A histidine on a helix, able both to pack against side chains and to hydrogen-bond with them, marks the binding site on this target, a dinitrogenase iron-molybdenum cofactor biosynthesis domain-containing protein from Bacteroidales. The binder is a 126-residue nanobody. Nothing here comes from a binding experiment; every structure and outcome is predicted.

Target sequence: MYRIAIASSNGENVDLHFAQAASFLIYEITKDGVDFIDDRPVVLPEKEHVHNEENMDAVIELLNDCVAVFVLKIGMRSSRQLYARGLKSFEVSYPLHHIFRTLVDNLQRGKIKVL

Starting nanobody: QVQLVESGGGPVEAGGSLRLSCAASGRISDEAVMAWFRQAPGKEREFLSVLTWDGVFRSIADSVKGRFTMSRDPAKITVYLQMNGLKPEDTAVYYCAAVNSPRYKYYNGESFYKDWGQGTQVTVSS

A model of the two together, with the target as the first chain:
């Protein structure tokens, strides 16, 4: 089993850019299905207008139990920084249901890799 | 859109078990979200458990985790709530709810669901 983070405003579609996501939805993926873990807000410094790419250490710590993050868009620099710290990023616009079905099916087939 | 009929409630002694059924009729999509709620006297309706009809998503409230289990039988178009280790505080009317549009956030709010059953009474004696 493993955990993923999703940038979604409503839990229906991936609809948020990495830079602008105020929180991430955390799901645990098992061969038996998907469980919702929590909604994790990005805790910003006292500075206003601090974006996720400016706060990468905070985001990495926030998502330290996750193996992947699904976002609508992410910059190459941010994606590389996440990858260097063991967090794969995926740009998708799929419904969450599609993502979950794919990931559960992969686990049931013995594929450990996310997508 | 979806008609829901709960059954299986009744009196039970503390420590006992019950299995509630919710028979569904009408159009149910593979992505339909089905849930169990309960309402004790004088309290707000409480979320218990949810699953999607295709089995991909499921969740259970912490208050009943380890004691209650939700399942489905596609052949009978029915969902179940298996309740074990029942306590007097589990006394409530239990409701089945459904909506054909999946969301994987807000599913624990009663306003998310469009179709509701009439409820079935569970009474746990000490």

Numbering is sequential along each chain, with no antibody scheme. Each step mutates the current lead, the best nanobody so far.

## Step 1: Y104W

In CDR3, Y104 packs against target Y27, L96, H97 and F100, hydrogen-bonds to H97, and bonds through its backbone to target G11 and Y27. Would Y104W disrupt binding?

Result: Yes, predicted binding is severely disrupted. No reliable placement emerges for the nanobody, perhaps because tryptophan's rigid double ring is too bulky here.

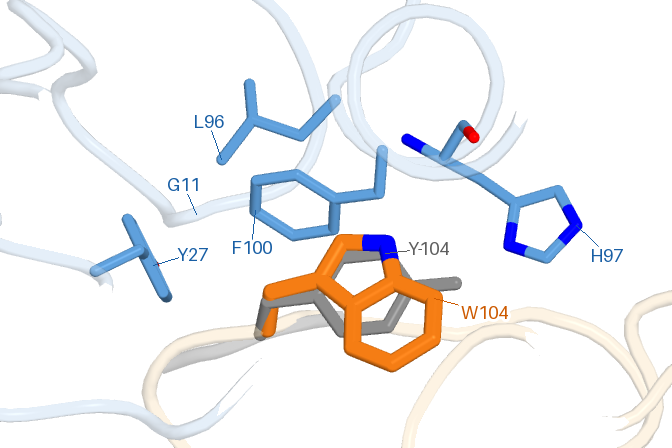
Y104W is shown with the old side chain gray, the new one orange, and target G11, Y27, L96, H97 and F100 blue. Each close-up shows one of several predicted models, with close polar atoms joined by dashes; only those that persist from model to model count as bonds in the text.

## Step 2: K105Y

Next in CDR3, K105 lies against target N10 and L25 and forms a salt bridge with D39. With K105Y, is binding tightened or loosened?

Result: Greatly loosened, by the look of the prediction. The bound arrangement becomes uncertain, and losing the charge that pairs with target D39 is a plausible cause.

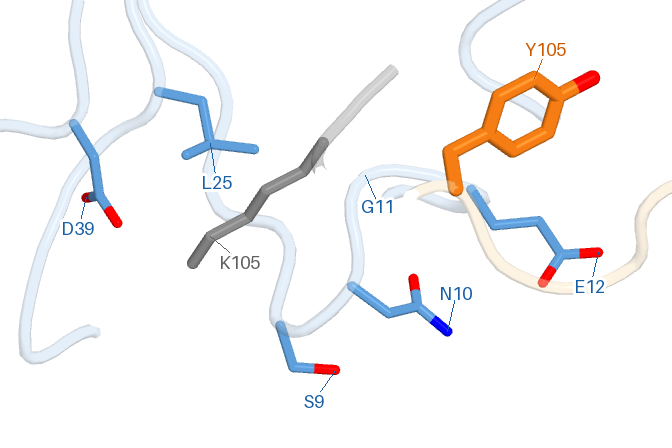
K105Y is overlaid on the earlier pose beside target N10, L25 and D39.

## Step 3: G55L, R58S, K105H

In CDR2, G55 grazes target D32, while R58 hydrogen-bonds to the backbone of target D32 and V34. K105 pairs with target D39. Does the G55L, R58S, K105H variant lose affinity?

Result: Yes, much of the predicted affinity is lost, and the complex cannot be modelled with confidence. Mostly uncharged histidine may replace lysine poorly, though any of the three could be responsible.

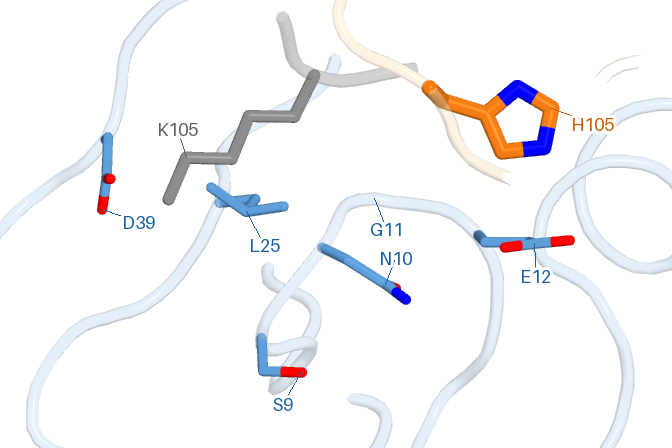
K105H is overlaid on the earlier pose near target N10, L25 and D39.

## Step 4: R103S

CDR3's R103 rests against target E12 and forms a salt bridge with it. Does the R103S variant bind more tightly than the current lead?

Result: Yes, it is predicted to bind more tightly, and it becomes the current lead. Serine hydrogen-bonds to the backbone of target N10. A short side chain anchored to the main chain may be worth more than a flexible salt bridge that competes with water.

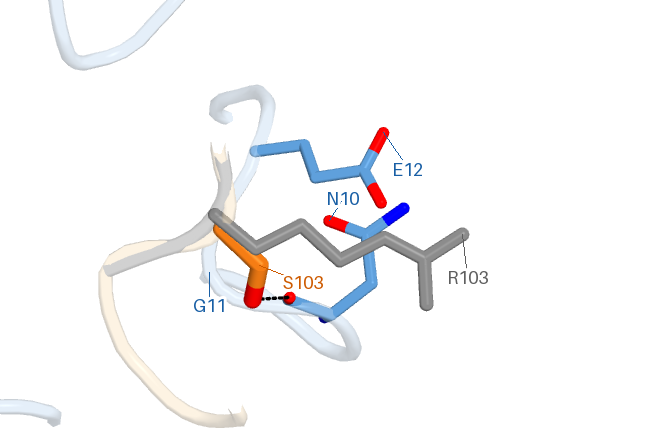
R103S appears with target N10, G11 and E12.

## Step 5: S103D, Y104N, K105R

S103 bonds to target N10, Y104 lies against target Y27 and the helix, and K105 pairs with target D39. Does the S103D, Y104N, K105R variant hold on more tightly?

Result: Seemingly not; its predicted grip loosens sharply, leaving no dependable contacts to inspect. Asparagine may be too short and polar to replace tyrosine's packing, but its effect is not isolated.

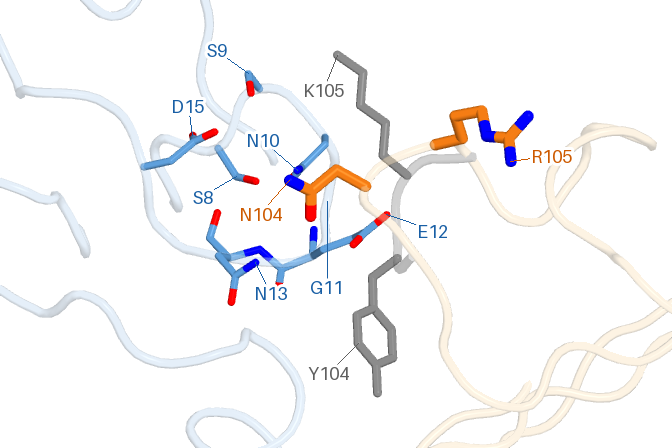
Y104N and K105R are superimposed on the earlier pose near target N10, G11 and E12.

## Step 6: E31R, G55N, Y104W

CDR1's E31 and CDR3's Y104 both touch target H97, while G55 skims target D32. Is the E31R, G55N, Y104W combination affinity-enhancing, affinity-reducing or neutral?

Result: Strongly affinity-reducing, as computed, with no trustworthy binding geometry. Y104W was damaging alone and may be explanation enough.

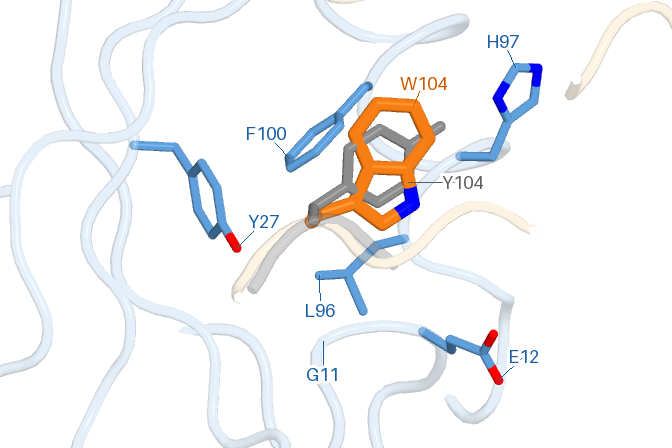
Y104W is drawn among target Y27, L96, H97 and F100.

## Step 7: D54Q, V56H, Y104W

CDR2's D54 hydrogen-bonds to target H97 and forms a salt bridge with R101. V56 and Y104 pack against the same target helix. Would D54Q, V56H and Y104W disrupt binding?

Result: Yes, modelled binding is badly disrupted, and the nanobody's position is unresolved. The CDR2 mutations fail to rescue the tryptophan, and their own effects remain hidden.

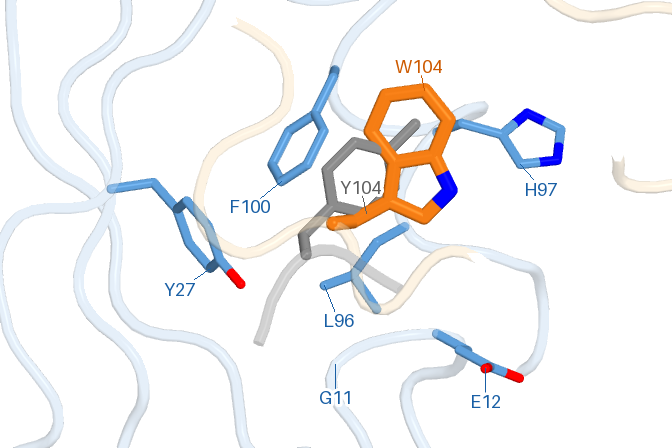
Y104W appears with target G11, E12, Y27, L96, H97 and F100.

## Step 8: R58K

In the current lead, CDR2's R58 only brushes target V34 and D35. With R58K, is binding tightened or loosened?

Result: Tightened, according to the prediction, and R58K is carried forward. K58 hydrogen-bonds to the backbone of target D32 and V34, as arginine did in the starting design, and S59 gains a hydrogen bond to target D35. Lysine's slimmer tip may let CDR2 settle along the target strand.

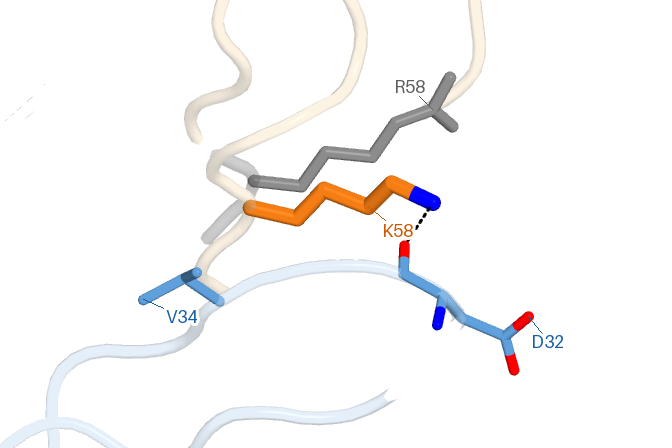
R58K is shown beside target D32 and V34.

## Step 9: Y106L

CDR3's Y106 leans on target N10. Does the Y106L variant lose affinity?

Result: Yes, predicted affinity is lost. Leucine hardly reaches target N10, suggesting that a long, flat ring covers this loop better than a branched side chain does.

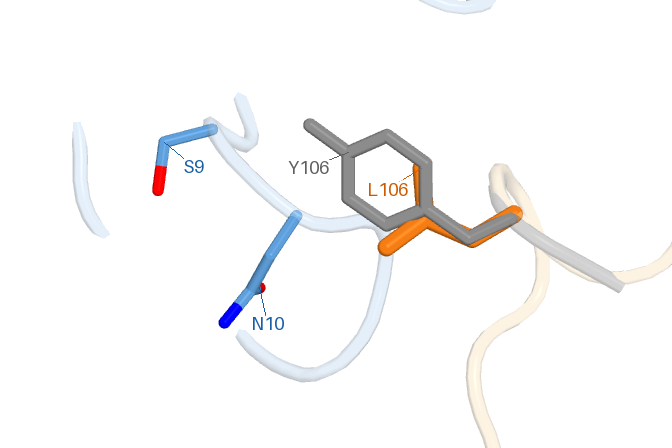
Y106L is drawn with target S9 and N10.

## Step 10: D54N, Y104D, Y107F

D54 engages target H97 and R101, Y104 covers the patch around target F100, and CDR3's Y107 meets target F36. Does the D54N, Y104D, Y107F variant bind more tightly than the current lead?

Result: No, far less tightly in the prediction, which yields no convincing complex. Removing a salt bridge and placing a carboxylate against nonpolar residues could both contribute.

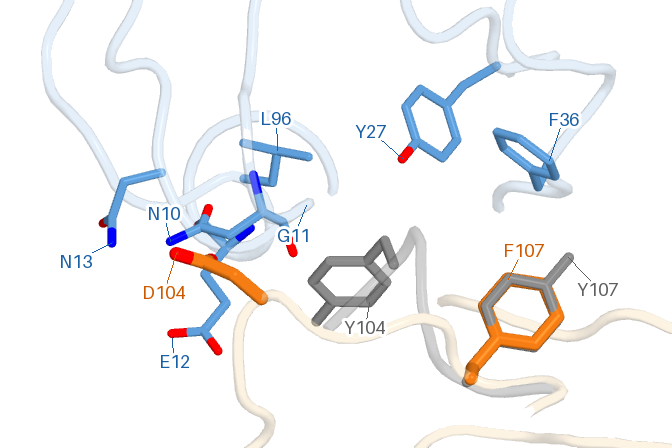
Y104D and Y107F are laid over the earlier pose near target G11, Y27, F36 and L96.

## Step 11: S29L, A32T, E110P

S29 and A32 in CDR1 and E110 in CDR3 make no lasting contact with the target. Does the S29L, A32T, E110P variant hold on more tightly?

Result: Seemingly yes; its computed grip improves, and all three mutations join the current lead. The new residues make no steady contact either, so contacts do not explain the gain. An effect on loop shape or stiffness is possible.

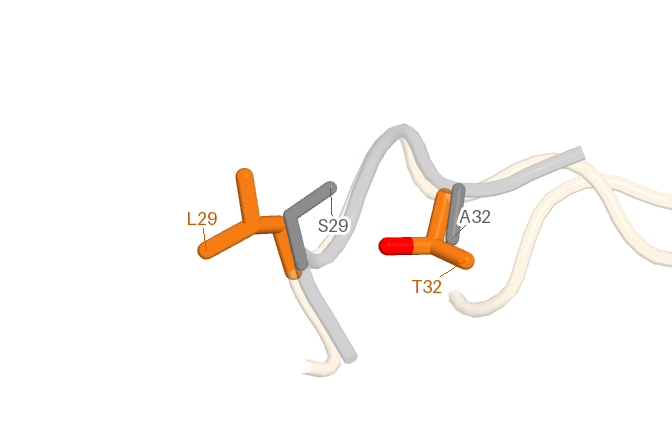
S29L and A32T are shown with no target residue close enough to draw.

## Step 12: S59D, Y104M, Y107F

S59 hydrogen-bonds to target D35, Y104 does so to target H97, and Y107 touches target F36. Is the S59D, Y104M, Y107F combination affinity-enhancing, affinity-reducing or neutral?

Result: Affinity-reducing, as modelled. M104 keeps the packing and backbone bonds but lacks the bond to target H97, and F107 still meets target F36. Both D59 and F57 lose touch with target D35, so repulsion between the two aspartates is a plausible contributor.

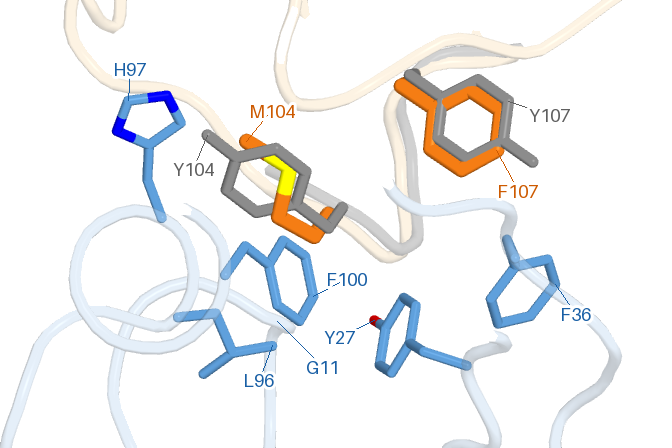
Y104M and Y107F appear among target Y27, F36, L96, H97 and F100.

## Step 13: Y104K

Y104 still packs against target Y27, L96, H97 and F100. Would Y104K disrupt binding?

Result: No, predicted binding looks undisturbed, although the current lead keeps its tyrosine. Lysine reproduces the packing and hydrogen bonds; elsewhere, P102 gains contact with target E12 and F57 loses contact with target D35. A ring is apparently unnecessary when a long, slender side chain offers a nonpolar stem and a polar tip.

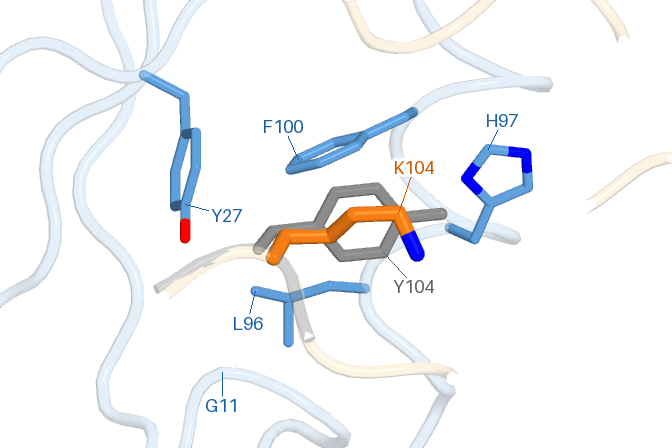
Y104K is shown with target G11, Y27, L96, H97 and F100.

## Step 14: E31D, V33L, G109R

E31 rests on target H97, while CDR1's V33 and CDR3's G109 have no persistent target contact. With E31D, V33L and G109R, is binding tightened or loosened?

Result: Tightened, by the look of the model, and this variant becomes the current lead. D31 still touches target H97, L33 and R109 gain no steady partner, and Y104 loses its hydrogen bond to target H97. These contacts leave the improvement unexplained.

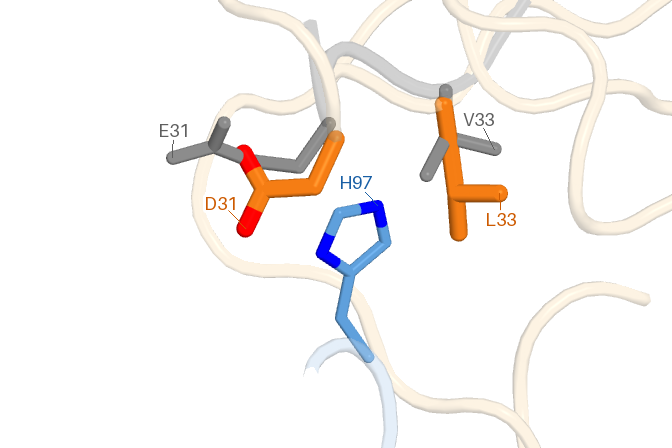
E31D and V33L are drawn with target H97.

## Step 15: D30N, D54I, K105T

CDR1's D30 and CDR2's D54 both form salt bridges with target R101. K105 pairs with target D39 and bonds to the backbone of target S9. Does the D30N, D54I, K105T variant lose affinity?

Result: Yes, predicted affinity falls steeply. N30 and I54 disengage, while T105 packs against target G11, L25 and F36, and V56 picks up target V104. The new packing probably cannot repay the lost charge pairing.

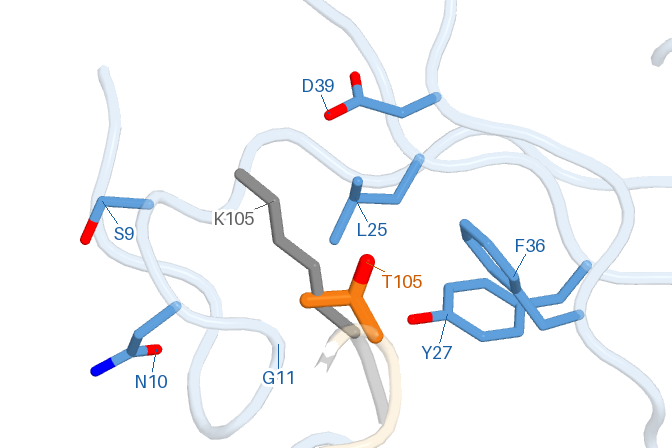
K105T appears near target G11, L25, F36 and D39.

## Step 16: D54T

D54 hydrogen-bonds to target H97 and pairs with target R101. Does the D54T variant bind more tightly than the current lead?

Result: No, it is expected to bind less tightly. Threonine holds neither partner, which suggests that this part of the helix calls for a carboxylate rather than just a polar group.

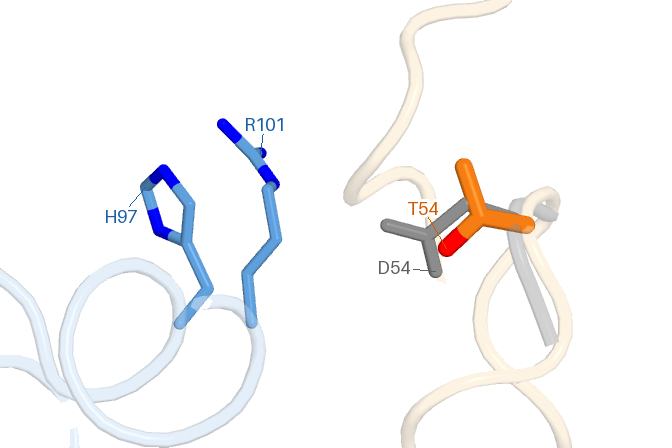
D54T is shown beside target H97 and R101.

## Step 17: S59L, Y104T, Y106N

S59 bonds to target D35, Y104 spans target Y27 and the helix, and Y106 covers target N10. Does the S59L, Y104T, Y106N variant hold on more tightly?

Result: Seemingly not; its modelled grip loosens greatly. L59 meets target F36, T104 no longer reaches target L96 or H97, and N106 only grazes target N10 and E12. CDR2 gains packing on target H97, but its F57 leaves target Y27, V34 and D35. Shorter CDR3 side chains and a shifted CDR2 may share the blame.

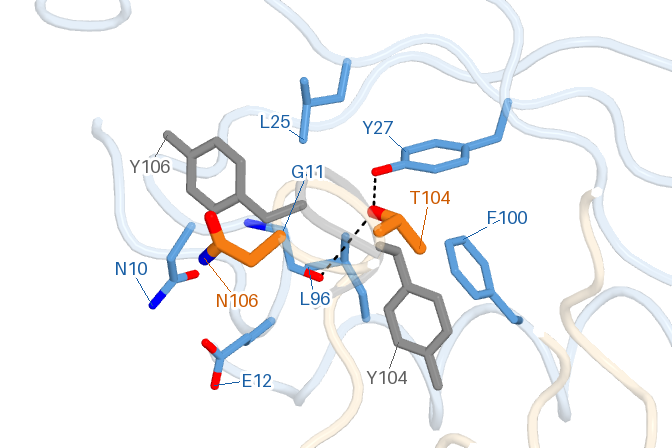
Y104T and Y106N are drawn with target N10, G11, Y27, L96 and F100.

## What the target wants

The best design is the lead from step 14, predicted to bind far better than the start. It carries S29L, E31D, A32T, V33L, R58K, R103S, G109R and E110P.

Final nanobody: QVQLVESGGGPVEAGGSLRLSCAASGRILDDTLMAWFRQAPGKEREFLSVLTWDGVFKSIADSVKGRFTMSRDPAKITVYLQMNGLKPEDTAVYYCAAVNSPSYKYYNRPSFYKDWGQGTQVTVSS

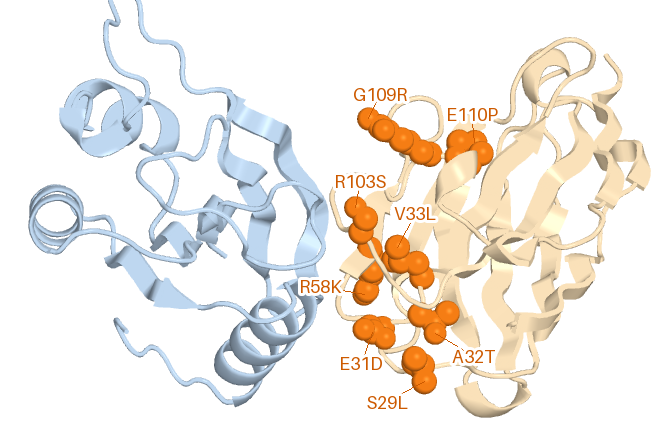
The final complex shows the target in pale blue, the binder in pale orange, and side chains that differ from the start as orange spheres.

In CDR3, the predictions favor a small hydrogen-bonding residue at 103 and an aromatic ring at 106, both facing target N10. Position 104 appears to need length without excess bulk to cover target Y27, L96, H97 and F100; tyrosine and lysine serve about equally. Lysine is favored at 105, opposite target D39, and Y107 adds packing on target F36.

In CDR2, they favor aspartate at 54 for target H97 and R101, and lysine over arginine at 58. V56, F57 and S59 line the target strand from V34 to F36, and CDR1's D30 also pairs with target R101, though none of these binder positions is tested alone. The retained mutations in CDR1 and at 109 and 110 earn credit only as groups.

The predictions argue against tryptophan at 104, tyrosine at 105, leucine at 106 and removing the charge at 54. Less certainly, because the evidence comes from combined mutations, they disfavor short polar residues at 104, other replacements for K105, and an acid at 59 beside target D35.